# Shaping a minibinder against a GIY-YIG nuclease family protein

The starting design is a 70-residue helical minibinder that rests mainly on its first two helices. Its target is a GIY-YIG nuclease family protein from a Nitrospirota bacterium.

Target sequence: MSQDDINTSDSGLYVIVMSLNRPVKVRVGALGMVMFGRGAYLYTGSARRYLKKRMERHRRRKKPLRWHIDYFRKVSRWEFSVSFAGHSGECELARLVEQAVDGAIAHSRFGSSDCRCPGHLIHTTMGIKIISANLDILKRRGGF

Starting binder: QEMTRSEKVLEMLAELYLTQGGDRSTLRRLQERVERGEDPAAIAREVARELPSEEVRALFREYGFDVEAQ

Modelled complex:
């Protein structure tokens, strides 16, 4: 028995790390006006295919506004991103990330309108280099 | 391209405390000291004195820190 997967090139979960150096008020689509404080913001998502293209799109500021993160990206600094291979869903990864950076949900239902988790955007005051170290260890520990 | 010694010690500390179910507040305080500019080697020696075991020393050597003579 064989299966051909001629349409799959790259896939997985990802975490995008962005930052704000000052508080900002941003209209986020149907969520309305949202206040974001200073600090680091970690967004968790997934791509069943075309992960590399998806990450390139997320980084660009000039693009049609399609997702909640697109609105936030217009006002934020891109720090880095990490991809994860694994069998966990993006909601589970978001919780692990929240714990790894001692963070909190930045806004209810941000990036999670079709799932039951509290949200996919995590806010923390942890420094960027510490975040990078902790995410690298999270990736190496397995399950992803 | 190549990790700095500060970056190495931050990862070393995360590996030590996160993989062993260690105290997250202790990890956070140590990492913040590194971020404030304390010497990574001095932090590593301090931790090795508080947790004296061959497993800890072996981990530290993998990250490039010699903690047995200093």
């Amino acid at each position: 028995m064989s299966q051909d997967d001629i349409n799959t090139s790259d896939s997985g979960l990802y975490v995008i790390v962005m930052s704000l150096n000052r508080p900002v008020k941003v209209r986020v689509g149907a969520l309305g006006m949202v206040m974001f404080g200073r600090g680091a913001y970690l967004y968790t998502g997934s791509a069943r295919r075309y992960l590399k293209k998806r990450m390139e799109r997320h980084r660009r500021r000039k693009k049609p506004l399609r997702w909640h993160i697109d609105y936030f990206r217009k006002v934020s600094r891109w720090e880095f991103s990490v991809s994860f291979a694994g069998h966990s869903g993006e909601c589970e990864l978001a919780r692990l990330v929240e714990q790894a950076v001692d963070g909190a949900i930045a806004h209810s239902r941000f990036g999670s309108s079709d799932c039951r988790c509290p949200g996919h955007l995590i806010h923390t005051t942890m420094g960027i280099k510490i975040i990078s170290a902790n995410l690298d260890i999270l990736k190496r520990r397995g399950g992803f | 391209q190549e990790m700095t010694r500060s970056e190495k010690v931050l990862e070393m500390l995360a590996e030590l405390y996160l993989t062993q179910g260690g105290d997250r507040s202790t990890l956070r305080r140590l990492q913040e000291r590194v971020e404030r500019g304390e010497d990574p080697a001095a932090i590593a020696r301090e931790v090795a004195r508080e947790l004296p075991s061959e497993e800890v020393r072996a981990l530290f050597r993998e990250y490039g820190f010699d903690v047995e003579a200093q």

Binder helix 1 lies along the target helix running from K129 to R141, with L10, E11, A14, E15 and T19 making contact. On binder helix 2, R28 forms a salt bridge with target D102, while Q31 and E35 lean on target I130. Binder Y63, on helix 4, hydrogen bonds to target R140. Throughout, residues numbered above 70 are the target's, and the rest are the binder's.

Every structure and binding outcome here is computed rather than measured. Each variant is built from, and compared with, the best design so far, called the template.

## 1. Positions 18, 32 and 63

With L to E at position 18, E to H at 32 and Y to F at 63, is binding tighter or looser? Much looser, the prediction says.

The variant has no reliable pose. In the template, L18 and E32 only graze the target. F63 lacks the hydroxyl that could bond to target R140, but the replacements cannot be judged separately.

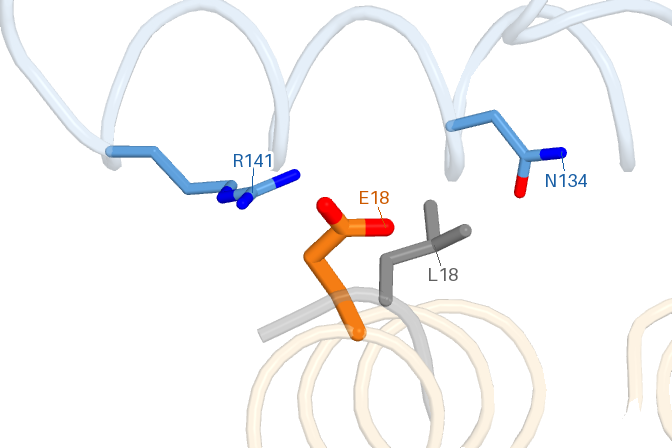
L to E at 18 near target N134 and R141, overlaid on the template's pose, with the old side chain gray, the new one orange and target residues blue. Each close-up shows one of several predicted models, with close polar atoms joined by dashes; the text counts only contacts that most of the models share.

## 2. Positions 10, 14 and 19

Are L to M at position 10, A to N at 14 and T to Y at 19 bad news for binding? Yes, predicted binding suffers badly.

No convincing pose emerges. The original residues all touch the target helix, with little A14 tucked against N134 and I137. Larger side chains at 14 or 19 may crowd that fit.

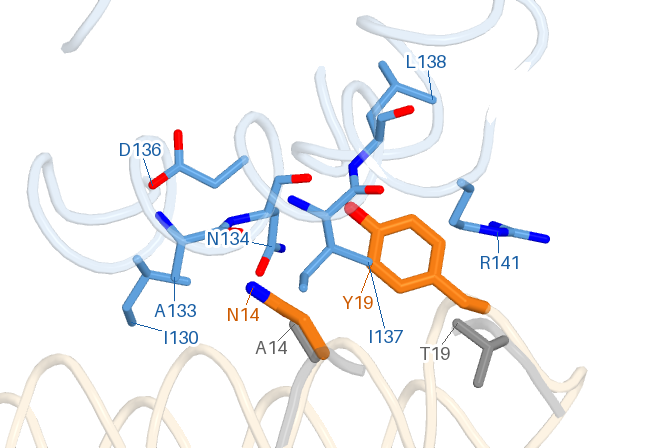
T to Y at 19 and A to N at 14, overlaid on the template's pose near target N134, I137 and R141.

## 3. Position 18

Does L to S at position 18 enhance binding? No, it sharply reduces predicted binding.

This replacement alone leaves the pose uncertain. L18 merely brushes target N134 and R141, so its contacts hardly explain the loss. Its hydrophobic bulk may support the binder's own packing or shield the interface from water, which serine would do poorly.

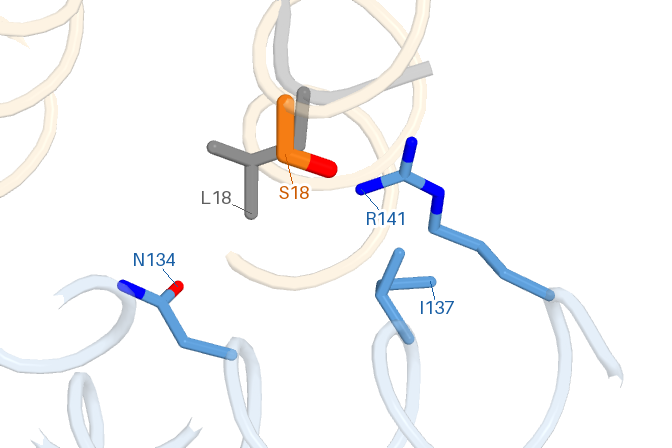
L to S at 18, overlaid on the template's pose near target N134, I137 and R141.

## 4. Positions 17, 21 and 63

Do Y to W at position 17, G to L at 21 and Y to W at 63 sacrifice binding strength? No, predicted strength improves greatly, and this variant becomes the template.

Y17 has no lasting contact, whereas W17 lies against target A100, D102 and M126 and hydrogen bonds to the backbone of Q99 and A100. Tryptophan suits such a site, offering a broad ring and an NH donor. Binder L18 also settles against target A100 and I137.

L21 stays clear of the target, and W63 only skims R140. W17 is therefore the likeliest contributor, although it is never tested alone.

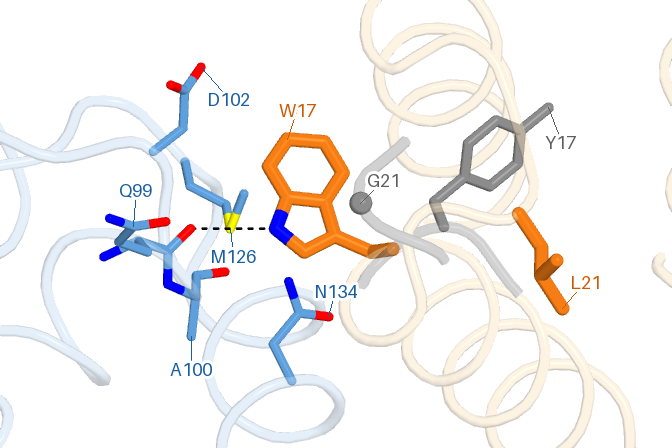
Y to W at 17 and G to L at 21, with the old binder overlaid on the new pose near target Q99, A100, D102 and M126.

## 5. Positions 10, 11 and 28

Do L to Y at position 10, E to S at 11 and R to F at 28 make a stronger binder? No, a far weaker one is predicted.

Y10 touches more of the target helix, but S11 gives up contact with target A133, D136 and R140. F28 lies against target D102 with no charge to form arginine's salt bridge, and binder W17 loses its backbone hydrogen bonds. The added aromatic packing apparently cannot compensate.

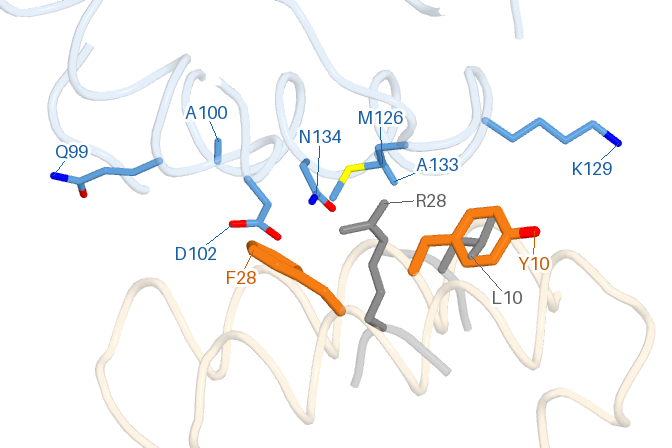
R to F at 28 and L to Y at 10, with target D102, M126, K129 and A133.

## 6. Position 11

Does E to D at position 11 tighten or loosen the modelled binding? It loosens it considerably.

The variant finds no dependable pose. E11 rests on target A133, D136 and I137 and forms a salt bridge with R140, despite sharing D136's negative charge. Aspartate keeps that charge on a shorter side chain, plausibly retaining the repulsion while losing useful reach.

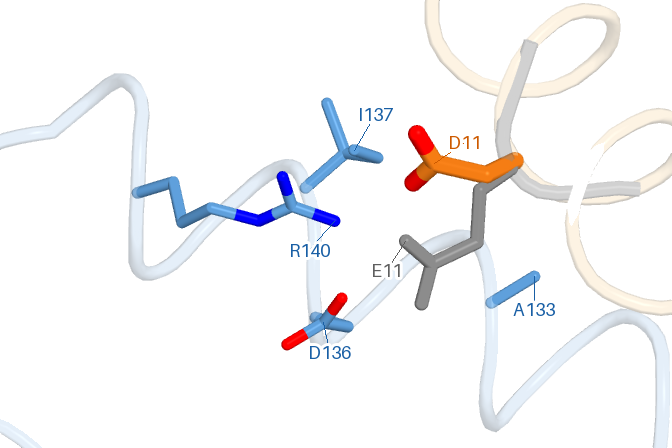
E to D at 11, overlaid on the template's pose near target A133, D136, I137 and R140.

## 7. Position 11

Is E to H at position 11 bad news for binding? No, good news: predicted binding rises, and this is the new template.

H11 keeps the packing on target A133, D136 and I137, and hydrogen bonds to D136. The salt bridge to R140 disappears, so it is evidently dispensable. The gain probably comes from giving D136 a partner in place of a repelling neighbor.

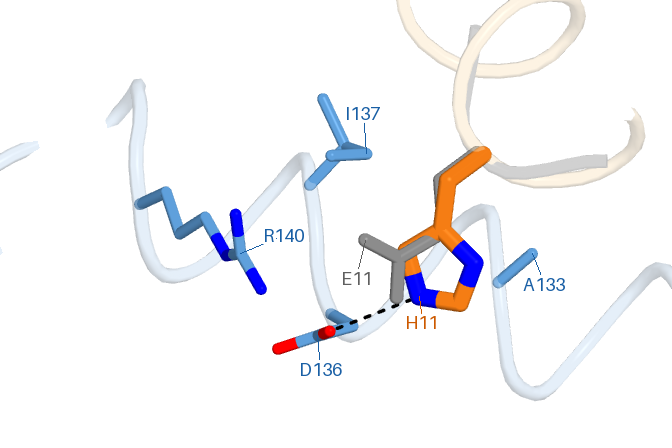
E to H at 11, with target A133, D136, I137 and R140.

## 8. Positions 10, 11 and 15

Do L to I at position 10, H to Y at 11 and E to L at 15 enhance binding? No, computed binding falls steeply.

Y11 reproduces histidine's contacts, L15 still meets target I137, and I10 adds target I130. Elsewhere, binder A14, L18 and W63 lose touch with target I137, L138 and R140, respectively. The binder may sit less snugly, but the contacts do not clearly explain so large a drop.

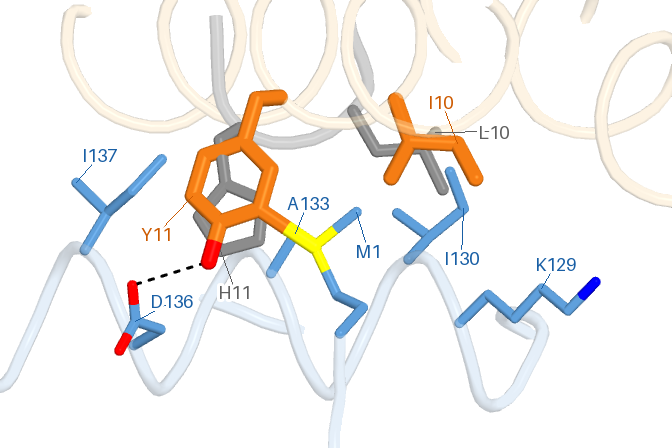
H to Y at 11 and L to I at 10, with target K129, I130, A133, D136 and I137.

## 9. Positions 18, 31 and 35

Is strength sacrificed by L to V at position 18, Q to N at 31 and E to D at 35? Yes, predicted strength declines.

Each side chain gets shorter. N31 still touches target I130, but V18 no longer reaches A100. D35 hydrogen bonds to the target backbone at G127, giving up glutamate's bonds at I128 and K129. Reach seems to matter even when the chemistry is conserved.

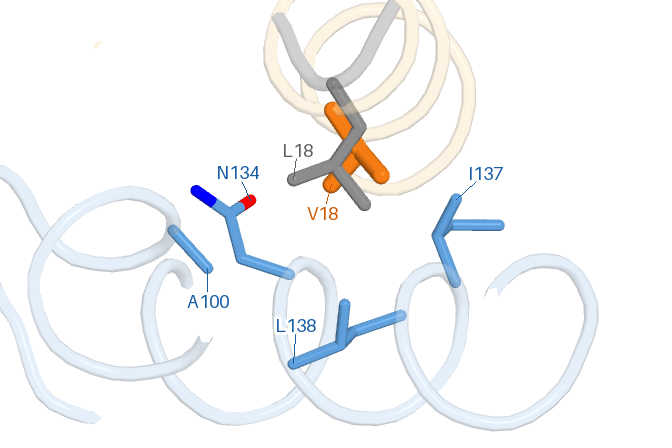
L to V at 18, with target A100, N134, I137 and L138.

## 10. Positions 24, 31 and 35

Is the variant with R to W at position 24, Q to H at 31 and E to R at 35 a stronger binder? No, it is predicted to be much weaker.

Its placement is uncertain. In the template, R24 hardly meets target Q99, and Q31 rests on I130. Position 35 is a natural suspect, since arginine cannot accept backbone hydrogen bonds as glutamate does and would bring positive charge near target K129.

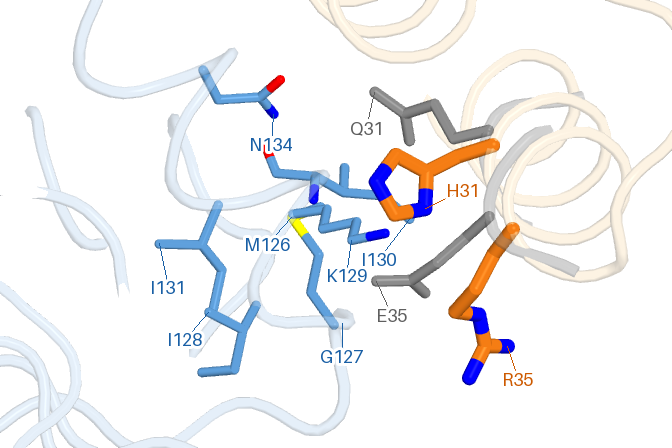
E to R at 35 and Q to H at 31, overlaid on the template's pose near target G127, I128, K129 and I130.

## 11. Position 32

Does E to D at position 32 make binding tighter or looser? Neither; it is predicted to bind about as well, and the template stays.

Both side chains only graze target I130. Shortening an acid probably matters little when it sits at the edge of the interface.

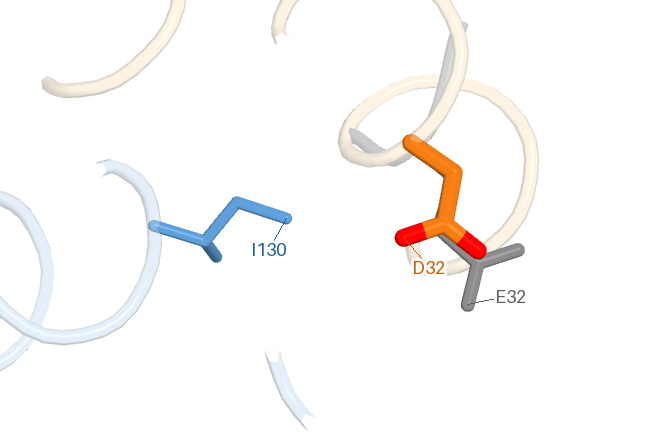
E to D at 32, beside target I130.

## 12. Positions 15, 24 and 31

Are E to G at position 15, R to H at 24 and Q to R at 31 bad news? Yes, modelled binding suffers heavily.

There is no trustworthy pose to inspect. Glycine removes the side chain that touches target I137 and may destabilize helix 1, while R31 puts a long, charged group beside hydrophobic target I130. Either could contribute, as could H24.

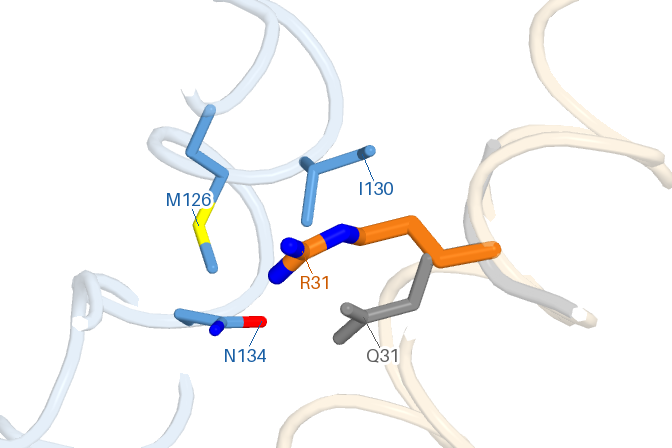
Q to R at 31, overlaid on the template's pose near target M126, I130 and N134.

## 13. Positions 11, 18 and 31

Do H to T at position 11, L to Y at 18 and Q to K at 31 enhance binding? No, they greatly reduce it in the prediction.

The pose is unresolved. Threonine may be too short to bond to target D136, and tyrosine too large for leucine's place among target A100, I137 and L138. K31 also adds charge beside target I130.

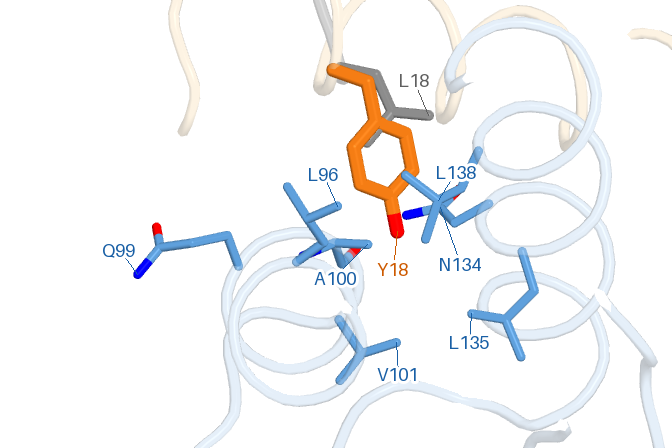
L to Y at 18, overlaid on the template's pose near target A100, N134 and L138.

## 14. Position 28

Does R to S at position 28 sacrifice binding strength? Yes, predicted strength drops.

R28 pairs with target D102 and lies against M126, while S28 holds on to neither. Binder Q31 gains a hydrogen bond to target N134, but W17 loses its bonds to the target backbone. Arginine may thus both anchor helix 2 and help position the tryptophan.

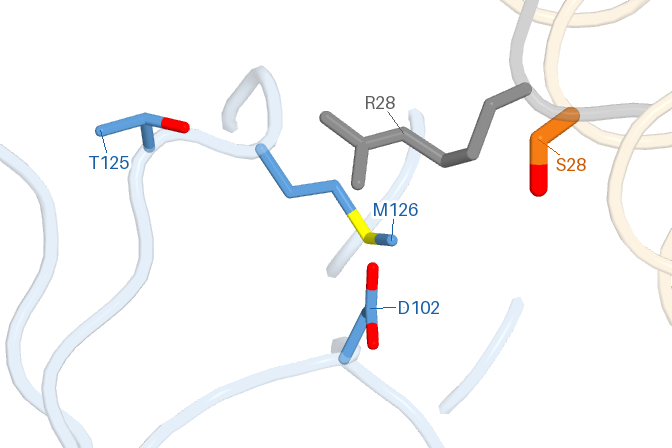
R to S at 28, with target D102, T125 and M126.

## 15. Positions 19, 66 and 68

Do T to S at position 19, D to E at 66 and E to Y at 68 give a stronger binder? Yes, a stronger one is predicted, and it becomes the template.

T19 only brushes target R141, whereas S19 hydrogen bonds to it, as does the backbone of binder E15. W17 loses its bond to target Q99. Positions 66 and 68 make no lasting target contact before or after, which points toward serine without isolating its effect.

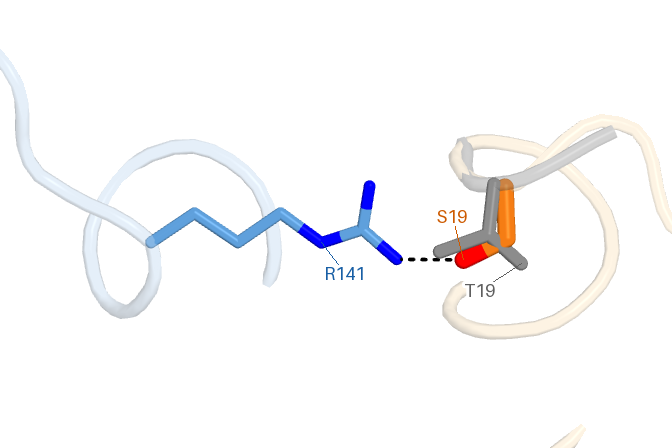
T to S at 19, beside target R141.

## 16. Positions 18, 31 and 35

With L to Q at position 18, Q to T at 31 and E to T at 35, is binding tighter or looser? Looser, according to the prediction.

Q18 gains hydrogen bonds to target N134 but loses contact with L138 and R141. T31 stays on target I130, while T35 lets go of the target altogether. The new polar bonds apparently do not repay the lost packing and backbone bonds.

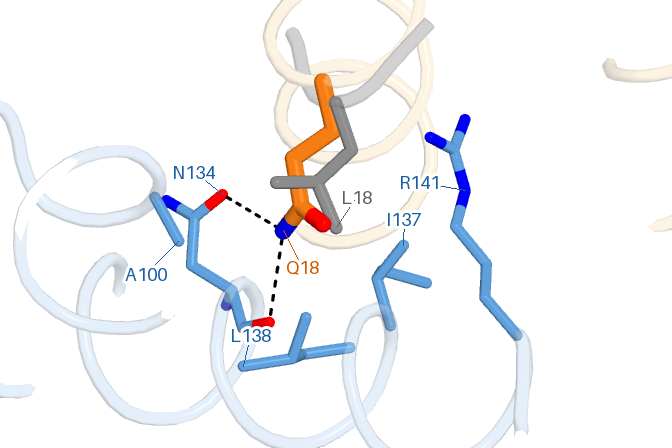
L to Q at 18, with target A100, N134, I137, L138 and R141.

## The final design

The best design is variant 15, which has a confidently modelled interface and is predicted to bind far better than the start. It carries H11, W17, S19, L21, W63, E66 and Y68.

Final binder: QEMTRSEKVLHMLAELWLSQLGDRSTLRRLQERVERGEDPAAIAREVARELPSEEVRALFREWGFEVYAQ

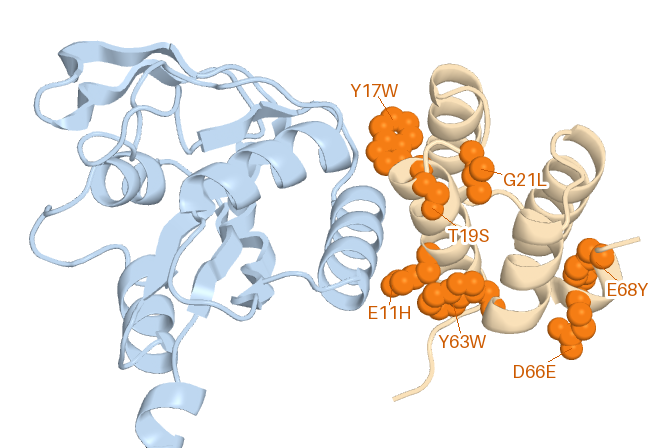
The final complex, with the target pale blue, the binder pale orange and side chains that differ from the start as orange spheres.

## What this target wants

On helix 1, the predictions favor histidine at 11 to partner target D136, and leucine at 18 among target A100, I137 and L138. Both preferences have support from single replacements. Grouped replacements suggest tryptophan at 17 against target A100, D102 and M126, a small residue at 14, and serine at 19 to join E15 in engaging target R141.

On helix 2, they favor arginine at 28 for target D102 and M126. Glutamine at 31 against target I130 and glutamate at 35 for the backbone of I128 and K129 look worth keeping, though neither is tested alone.

The predictions argue against an acid at 11, especially aspartate, and against serine at 18 or 28. Shortening side chains that reach into the interface usually accompanies weaker predicted binding, while peripheral position 32 accepts either acid.